Client: The target is an EF-hand domain-containing protein from Actinomycetes.

Target sequence: MTTAIKNDRLQKRFQKWDVNGNGRIEKSDFEAEAKRIISAFGEDQTSPQARAVQDSFKTMFEFLADKAGVGPNGSLNERQFTEVIEAQIFQEGDAGFARVVRPTISAIVGLCDTDGDGEVDQREFAKWLDAIGVEASAVAPAFRAIDVNGNGKLTVDELVHAVRDYHLGKSDVPLLGK

Starting minibinder: SDDEENLTPEQRRANRFLRRMFREDLEELKKEGDKDAIIRFMFYFMKKYGDHMSPKLMMEVMRMFNAAL

Here is the predicted structure of the unmutated complex.
């Protein structure tokens, strides 16, 4: 996959997280995104599952802000966002990406995991994609692409890998939304 | 013990979720070998989620934490 696809996906990620469209992402944008995701699953905003989603987005913002040097109550423009992602997450490989993103993916699994087994079956995965606005026809092909061992269940680790692959342009499965 | 049997369905779901999240996050921290990070995680987890934890889950979390040190 080309650098152009990666750059386009990072730009779209920034635009999506810049909820008020002011060209800067700040803590309130991540708080708003967490609330939107929780509501899309129909989850009580005060449940432990919802707290985990909110906390994961707060921690992710705090990481980005710290690496950009703007402080926990600061903001990042698109250039700062892109530079931090490239320098601090992609450059550090899979482990660096997982450290930043895994808490969020794990929390979202908690929202869709209705039978409590900690893994995501295709039915639960359909709820995830529906909550982020991905069409139902994409569910089966995306599930098969992530379920590399073919056991009919997706682990948090498989999902984290898929999120990284999307942003690197290696796949087209947009687990955090387009 | 009666408290465990009297948990609502939502409280039981929350406790299953918290147990799994704690175990998974702890296992990831153990791979990094940073015991100070494990200690910070334990305090933060208790602060953030302790009000939702049954007594049984609290004991299990403490056992997992101690075994990880």
């Amino acid at each position: 996959m080309t650098t152009a696809i990666k750059n386009d996906r990072l730009q779209k990620r920034f635009q999506k997280w810049d909820v008020n469209g002011n060209g800067r992402i700040e803590k309130s944008d991540f708080e708003a995104e967490a609330k939107r995701i929780i509501s899309a699953f129909g989850e009580d905003q005060t449940s432990p599952q919802a707290r985990a989603v909110q906390d994961s987005f707060k921690t992710m913002f705090e990481f980005l802000a710290d690496k950009a040097g703007v402080g926990p109550n600061g903001s990042l423009n698109e250039r700062q966002f892109t530079e931090v992602i490239e320098a601090q997450i992609f450059q550090e490989g899979d482990a660096g990406f997982a450290r930043v993103v895994r808490p969020t993916i794990s929390a979202i699994v908690g929202l869709c995991d209705t039978d409590g087994d900690g893994e995501v079956d295709q039915r639960e995965f359909a709820k995830w994609l529906d909550a982020i606005g991905v069409e139902a026809s994409a569910v089966a092909p995306a599930f098969r692409a992530i379920d590399v061992n073919g056991n009919g269940k997706l682990t948090v680790d498989e999902l984290v890998h898929a999120v990284r692959d999307y942003h690197l342009g290696k796949s087209d499965v947009p687990l955090l939304g387009k | 013990s009666d408290d465990e049997e009297n948990l609502t369905p939502e409280q039981r779901r929350a406790n299953r979720f918290l147990r799994r999240m704690f175990r998974e996050d702890l296992e990831e921290l153990k791979k990094e070998g940073d015991k100070d990070a494990i200690i910070r995680f334990m305090f933060y987890f208790m602060k953030k989620y302790g009000d939702h934890m049954s007594p049984k889950l609290m004991m299990e979390v403490m056992r997992m934490f101690n075994a990880a040190l």

Consultant: Every structure and change in binding here comes from computer prediction, with nothing measured at the bench.

Client: The first mutant is R13Y+A14L. In the binder's second helix, Arg13 forms a salt bridge with target Glu43, and Ala14 rests against target Pro48. What happens?

Consultant: Predicted affinity is far lower, and no reliable pose emerges. Tyrosine gives up the positive charge and leucine may crowd the proline, but either swap could be responsible.

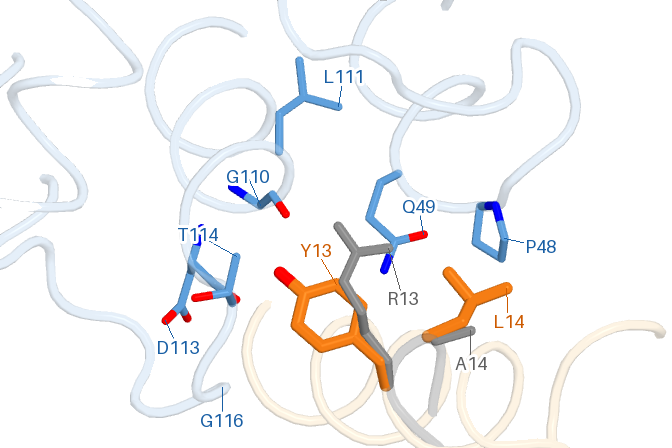
R13Y+A14L is overlaid on the starting pose near target Pro48, Gln49 and Gly110, with old side chains gray, new ones orange and target residues blue. Each close-up shows one of several predicted models, with close polar atoms joined by dashes; the description keeps to bonds found in a majority of the models.

Client: What about F17Y+E24S? Binder Phe17 lies against target Pro48, Gln49, Ala52 and Gly110, while binder Glu24 grazes target Ser106.

Consultant: The calculation strongly disfavors it and cannot place the binder with confidence. Burying a hydroxyl in a largely nonpolar spot could be costly, though the Glu24 swap may contribute.

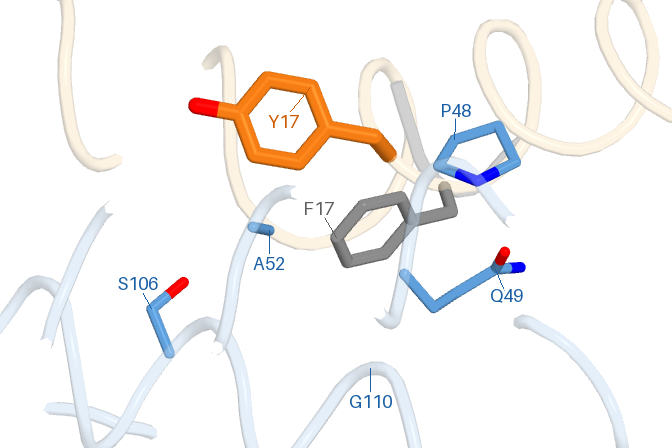
F17Y is overlaid on the starting pose beside target Pro48, Gln49, Ala52 and Gly110.

Client: And R16Y+F17Y+Y44K+D51N? Besides Phe17, this changes binder Arg16, which brushes target Gly116, and two third-helix residues: Tyr44, which packs and hydrogen-bonds with target Asp55, and Asp51, which has no steady partner.

Consultant: It is predicted to bind much more weakly, again without a dependable pose. Suspicion falls on the recurring Tyr17, but it has not appeared alone.

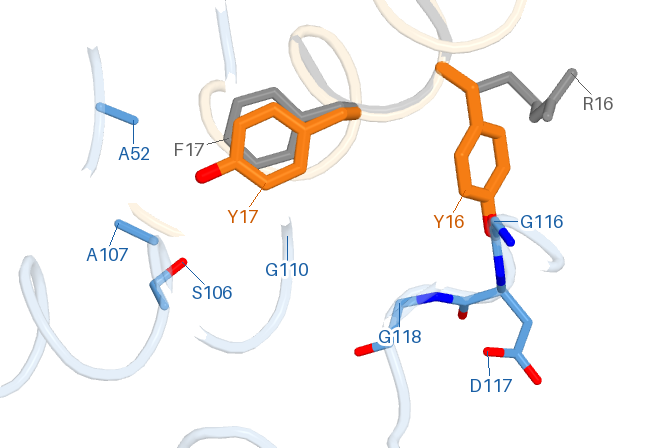
F17Y and R16Y are overlaid on the starting pose near target Ala52, Gly110 and Gly116.

Client: How does R13W do by itself, replacing the binder arginine that pairs with target Glu43?

Consultant: Predicted affinity is lower, and the placement is uncertain. Neither aromatic replacement can form that salt bridge, which suggests the position needs arginine's charge or its slender reach.

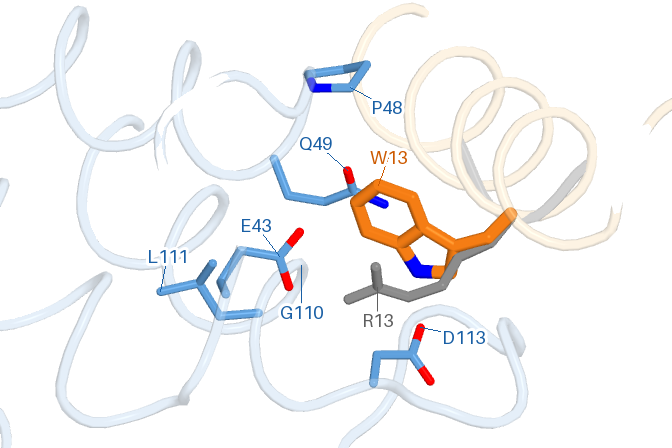
R13W is overlaid on the starting pose near target Glu43, Gln49 and Leu111.

Client: Next is K48R+D51E. Binder Lys48 makes a salt bridge with target Asp55 and a backbone hydrogen bond to target Arg51. Binder Asp51 touches nothing consistently.

Consultant: This mutant is favored by the calculation and becomes the incumbent. Arg48 keeps the lysine's interactions, packs against target Arg51 despite their like charges, and hydrogen-bonds to target Gln54. Binder Glu51 forms a salt bridge with target Arg51, probably because it reaches farther than aspartate. Binder Tyr49 also gains a hydrogen bond to the backbone of target Ala52. The credit belongs to the pair.

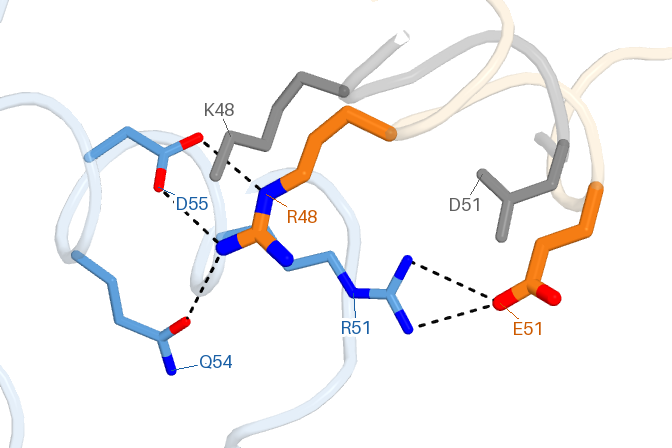
K48R+D51E is shown with target Arg51, Gln54 and Asp55.

Client: What does M21Y do? Binder Met21, in the second helix, packs against target Ala52.

Consultant: Predicted affinity drops far below the incumbent's, with no trustworthy pose. In these surroundings, a rigid ring may not fit where flexible methionine does.

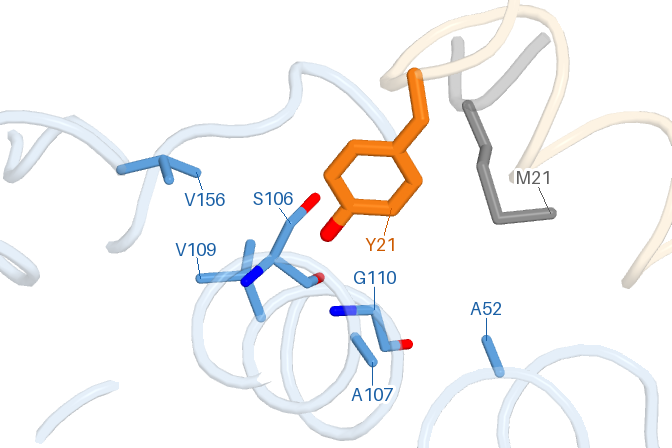
M21Y is overlaid on the incumbent's pose among target Ala52, Ser106, Ala107 and Gly110.

Client: And E28Q, farther along that helix, where binder Glu28 has no lasting contact?

Consultant: The prediction is essentially unchanged, so the incumbent stays. Gln28 finds no partner either, so the charge seems to matter little.

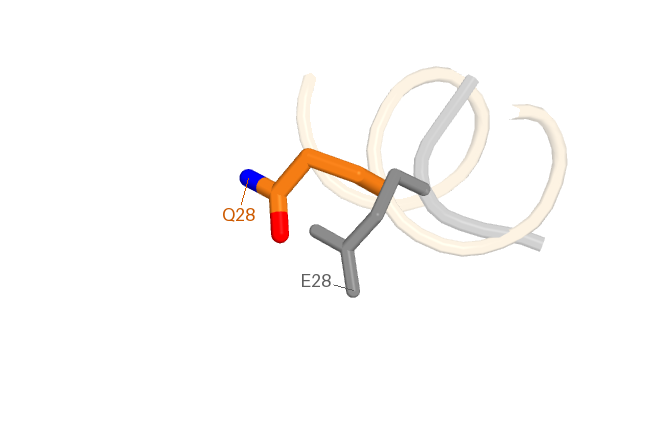
E28Q is shown with no target residue near enough to draw.

Client: What about H52F? Binder His52, in the third helix, sits against target Pro48.

Consultant: It is predicted to bind more tightly and takes over as the incumbent. Phe52 packs against both Pro48 and Arg51 of the target. Binder Tyr49 gains packing with target Ala52, while binder Arg48 loses its bond to target Gln54. A nonpolar ring probably suits the proline and the arginine's hydrocarbon stem better than polar histidine does.

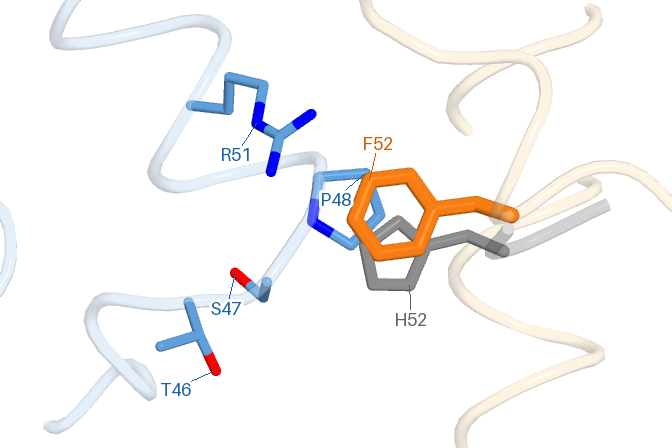
H52F is shown with target Thr46, Ser47, Pro48 and Arg51.

Client: Now take N6D+R48Y+E51D+F65Y. Binder Arg48 engages target Arg51 and Asp55, and binder Glu51 pairs with that same arginine. Binder Asn6 and Phe65 have no steady contacts.

Consultant: This one is heavily disfavored by the calculation. Tyr48 only skims target Arg51, and the new Asp6, Asp51 and Tyr65 hold nothing. Losing the salt bridges at positions 48 and 51 is the likeliest cause.

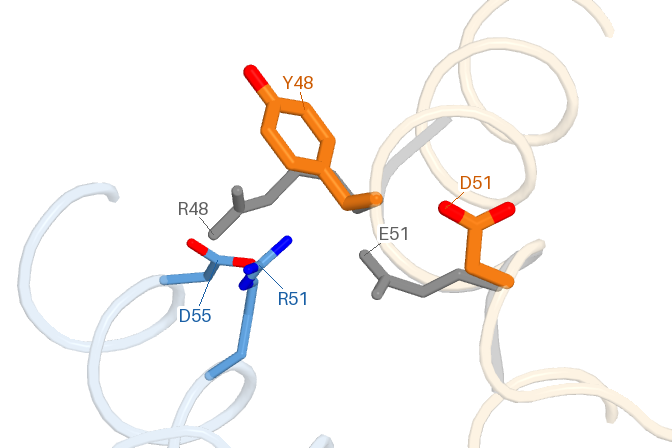
R48Y and E51D are shown with target Arg51 and Asp55.

Client: How about F17W+Y49W? Binder Phe17 touches target Gln49, Ala52 and Gly110. Binder Tyr49 packs against target Pro48, Arg51 and Ala52, and hydrogen-bonds to Asp55 and the Ala52 backbone.

Consultant: Predicted affinity is much lower. Both tryptophans keep the packing, and Trp17 adds target Pro48, but Trp49 makes neither hydrogen bond. Binder Leu18 also loses target Pro48, and binder Arg20 and Tyr44 lose hydrogen bonds. The larger rings may be displacing their neighbors.

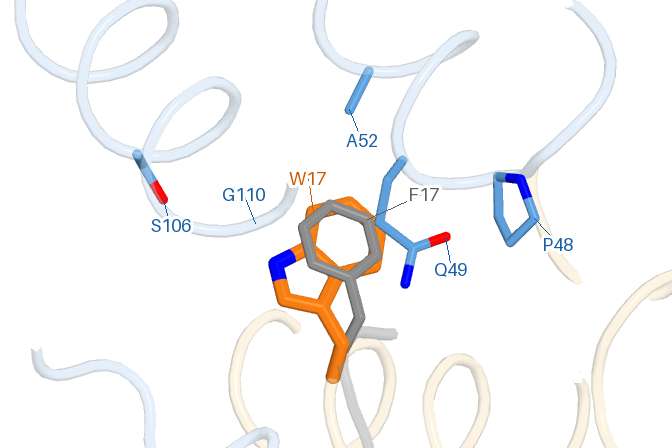
F17W is shown with target Pro48, Gln49, Ala52 and Gly110.

Client: And L18M+Y44A? Binder Leu18 leans on target Pro48, and binder Tyr44 hydrogen-bonds to target Asp55.

Consultant: The mutant is predicted to bind far more weakly. Met18 still touches the proline, but Ala44 reaches nothing. Binder Tyr49 loses its hold on target Arg51 and Asp55, although binder Arg48 gains packing with Asp55. Tyr44 may help position its neighbors, but its effect cannot be separated from the Leu18 swap.

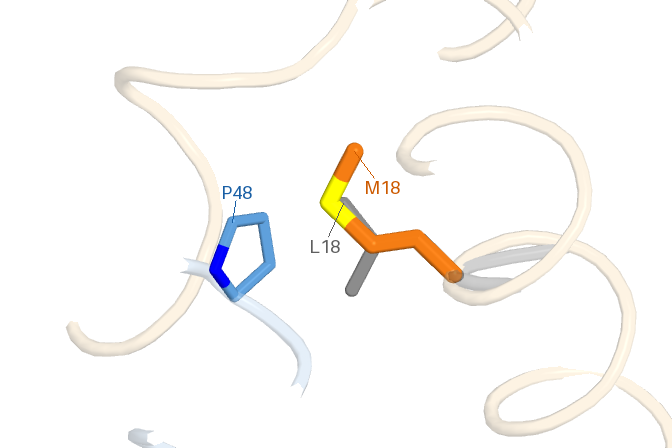
L18M is shown beside target Pro48.

Client: What comes of R13Q+F17W+M21I+Y49E? Binder Arg13 here engages target Glu43, Gln49 and the backbone of Gly110 and Leu111. Binder Phe17, Met21 and Tyr49 all meet target Ala52, and Tyr49 also bonds to target Asp55.

Consultant: The calculation disfavors it by a wide margin and yields no credible pose. Gln13 lacks the positive charge, Glu49 could repel target Asp55, and the packing around Ala52 is reshaped. Any of these might be enough.

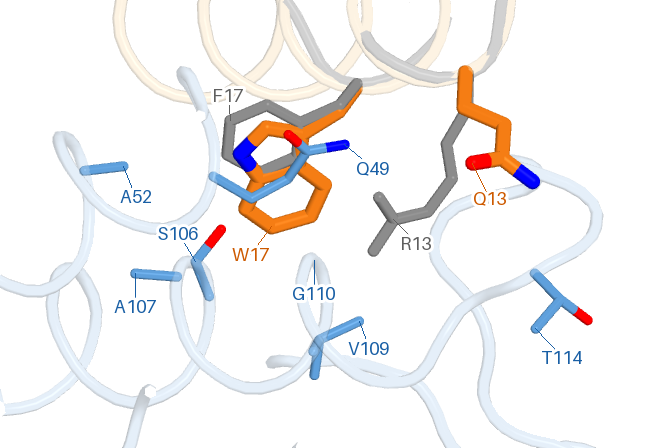
F17W and R13Q are overlaid on the incumbent's pose near target Gln49, Ala52, Gly110 and Thr114.

Client: Consider F17W+L18I+E24Y+E28M. Binder Phe17 and Leu18 cover the target around Ala52 and Pro48. Binder Glu24 now has a salt bridge with target Arg102, which binder Glu28 just brushes.

Consultant: Here predicted affinity is far lower. Trp17 and Ile18 keep the old contacts, Tyr24 trades the salt bridge for packing and a hydrogen bond with Arg102, and Met28 has no partner. Binder Ala14 loses target Pro48 and binder Arg20 loses target Ser106, while binder Arg13 and Arg16 gain contacts along target Asp113 to Asp115. The helix may have shifted, but the contacts do not readily explain so large a drop.

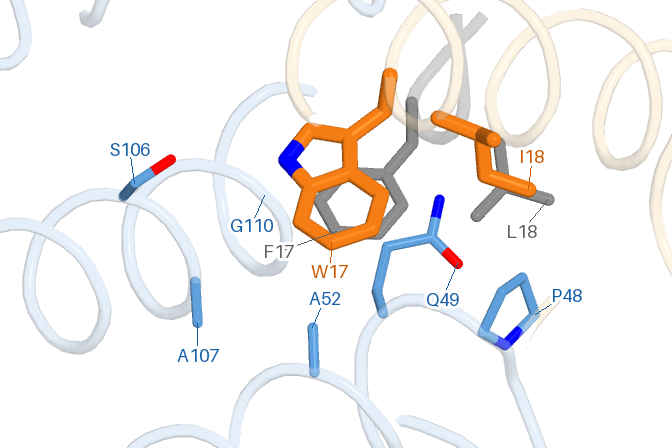
F17W and L18I are shown with target Pro48, Gln49, Ala52 and Gly110.

Client: What about E5A+F52H? Binder Glu5, in the first helix, has no steady contact, and binder Phe52 covers target Pro48 and Arg51.

Consultant: It is predicted to bind more weakly. Ala5 touches nothing, His52 keeps only the proline, and binder Tyr49 loses its packing with target Ala52. This mirrors the earlier swap and supports a preference for phenylalanine.

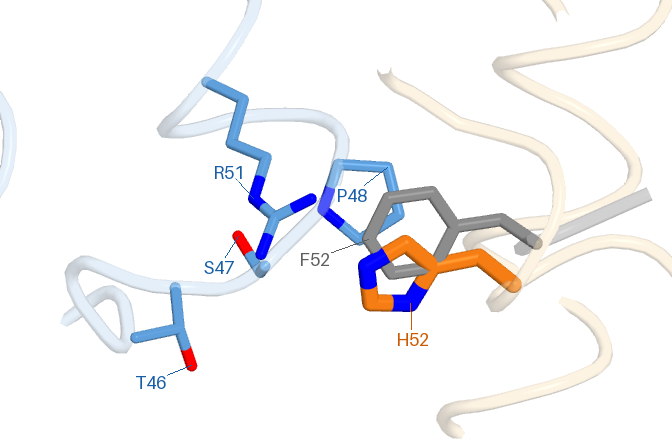
F52H is shown with target Ser47, Pro48 and Arg51.

Client: How does E28Q fare on this incumbent, where binder Glu28 lightly touches target Arg102?

Consultant: Predicted affinity is about level, and the swap is not kept. Gln28 loses that faint contact, and binder Arg20 loses its hydrogen bond to target Ser106, apparently at little cost.

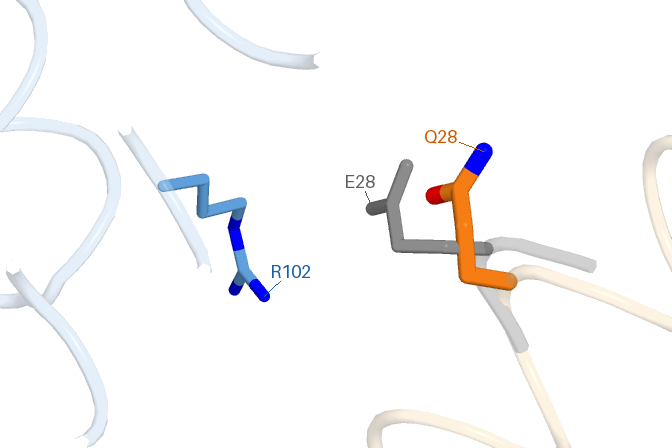
E28Q is shown near target Arg102.

Client: And A14G+M21Y+E28Q+K56R? Binder Ala14 packs against target Pro48, and binder Met21 against target Ala52. Binder Glu28 grazes target Arg102, while Lys56, in the binder's fourth helix, has no regular partner.

Consultant: Predicted affinity is higher, making this the new incumbent. Tyr21 packs against target Ala52, Pro103, Ser106 and Ala107 and hydrogen-bonds to the Pro103 backbone. Gly14 only skims target Pro48 and Gln49, and Gln28 and Arg56 make no steady contact. Binder Phe17 gains target Ala107, while binder Glu24 and Phe52 gain target Ser106 and Ser47, respectively.

Since M21Y alone was strongly disfavored on an earlier incumbent, its value appears to depend on context. Gly14 may let the helix settle so that the ring fits, or Phe52, acquired in between, may help. No mutant isolates the cause.

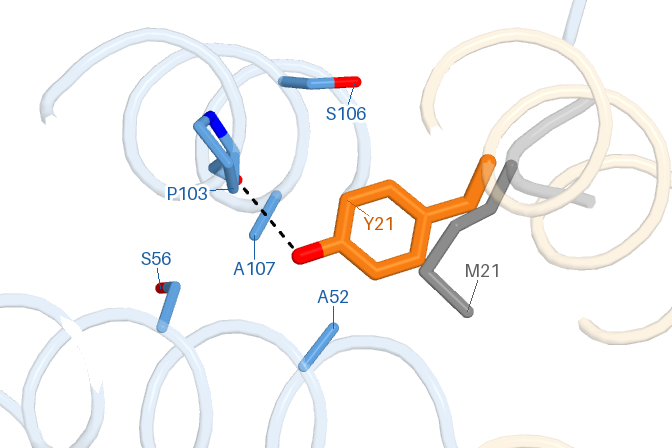
M21Y is shown with target Ala52, Pro103, Ser106 and Ala107.

Client: What does R12K+P55S do? Neither binder Arg12, in the second helix, nor binder Pro55, in the fourth, holds the target.

Consultant: The calculation shows no real preference, so the incumbent stands. Lys12 and Ser55 likewise stay out of the interface, which probably explains it.

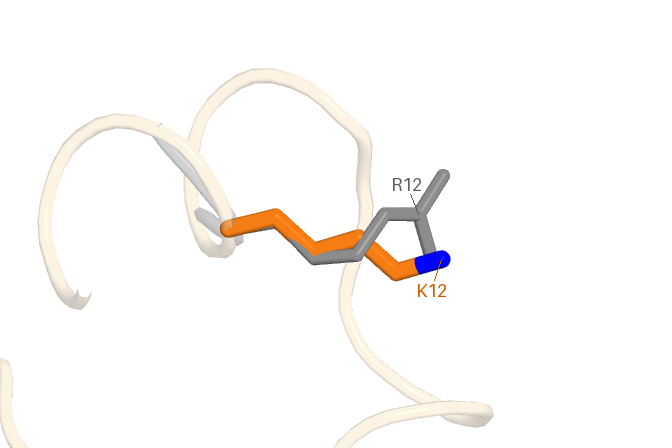
R12K is shown with no target residue close enough to appear.

Client: And K47D+E60D? Binder Lys47 and Glu60, in the third and fourth helices, also lack steady contacts.

Consultant: It is predicted to bind about as tightly as the incumbent, which remains in place. Neither aspartate engages the target. A salt bridge appears between binder Glu24 and target Arg102, without evident benefit.

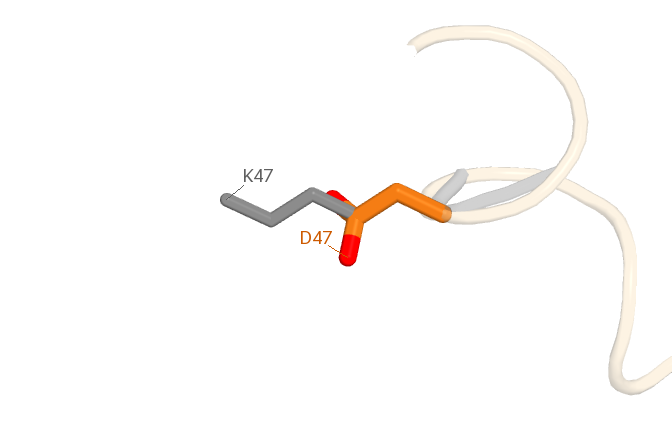
K47D is shown with no target residue within drawing range.

Client: Which design is best overall?

Consultant: The one carrying A14G+M21Y+E28Q+K48R+D51E+H52F+K56R. It is predicted to bind far more tightly than the start, and its interface is modelled with confidence.

Final sequence: SDDEENLTPEQRRGNRFLRRYFREDLEQLKKEGDKDAIIRFMFYFMKRYGEFMSPRLMMEVMRMFNAAL

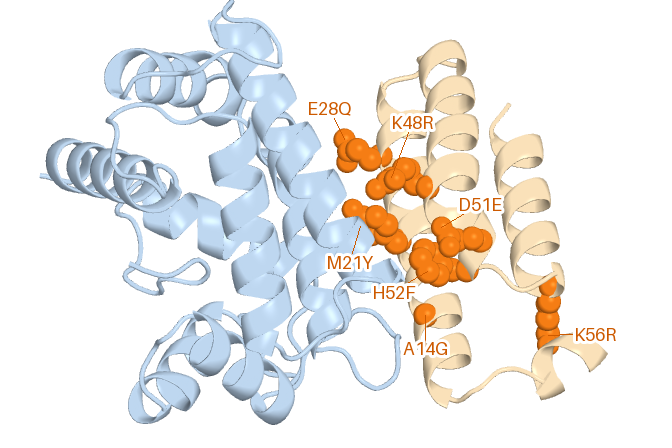
The whole final complex is shown with the target pale blue, the binder pale orange and side chains that differ from the start as orange spheres.

Client: So what does this target want from a binder?

Consultant: The predictions favor nonpolar packing around target Pro48, Ala52, Ala107 and Gly110, bordered by charge pairs and hydrogen bonds. On the binder's second helix, Phe17 and Leu18 supply the packing. Tyr21 extends it to target Pro103, in a design that also has Gly14. Arg13 pairs with target Glu43 and bonds to the target backbone, while Arg20 and Glu24 hydrogen-bond to target Ser106.

On the third helix, they favor Phe52 over target Pro48 and Arg51, and Tyr49 for both packing and a hydrogen bond to target Asp55. Long charged side chains suit this edge, with binder Arg48 meeting target Asp55 and binder Glu51 meeting target Arg51.

They argue against aromatics at binder position 13, histidine at 52, and adding Tyr21 without regard to its surroundings. Every mutant that replaced Phe17, Leu18, Tyr44 or Tyr49 was disfavored, though always alongside other swaps, so those are safest left alone. The swaps at binder positions 12, 28, 47, 55 and 60 make little predicted difference, so the attention belongs on the side chains facing the target.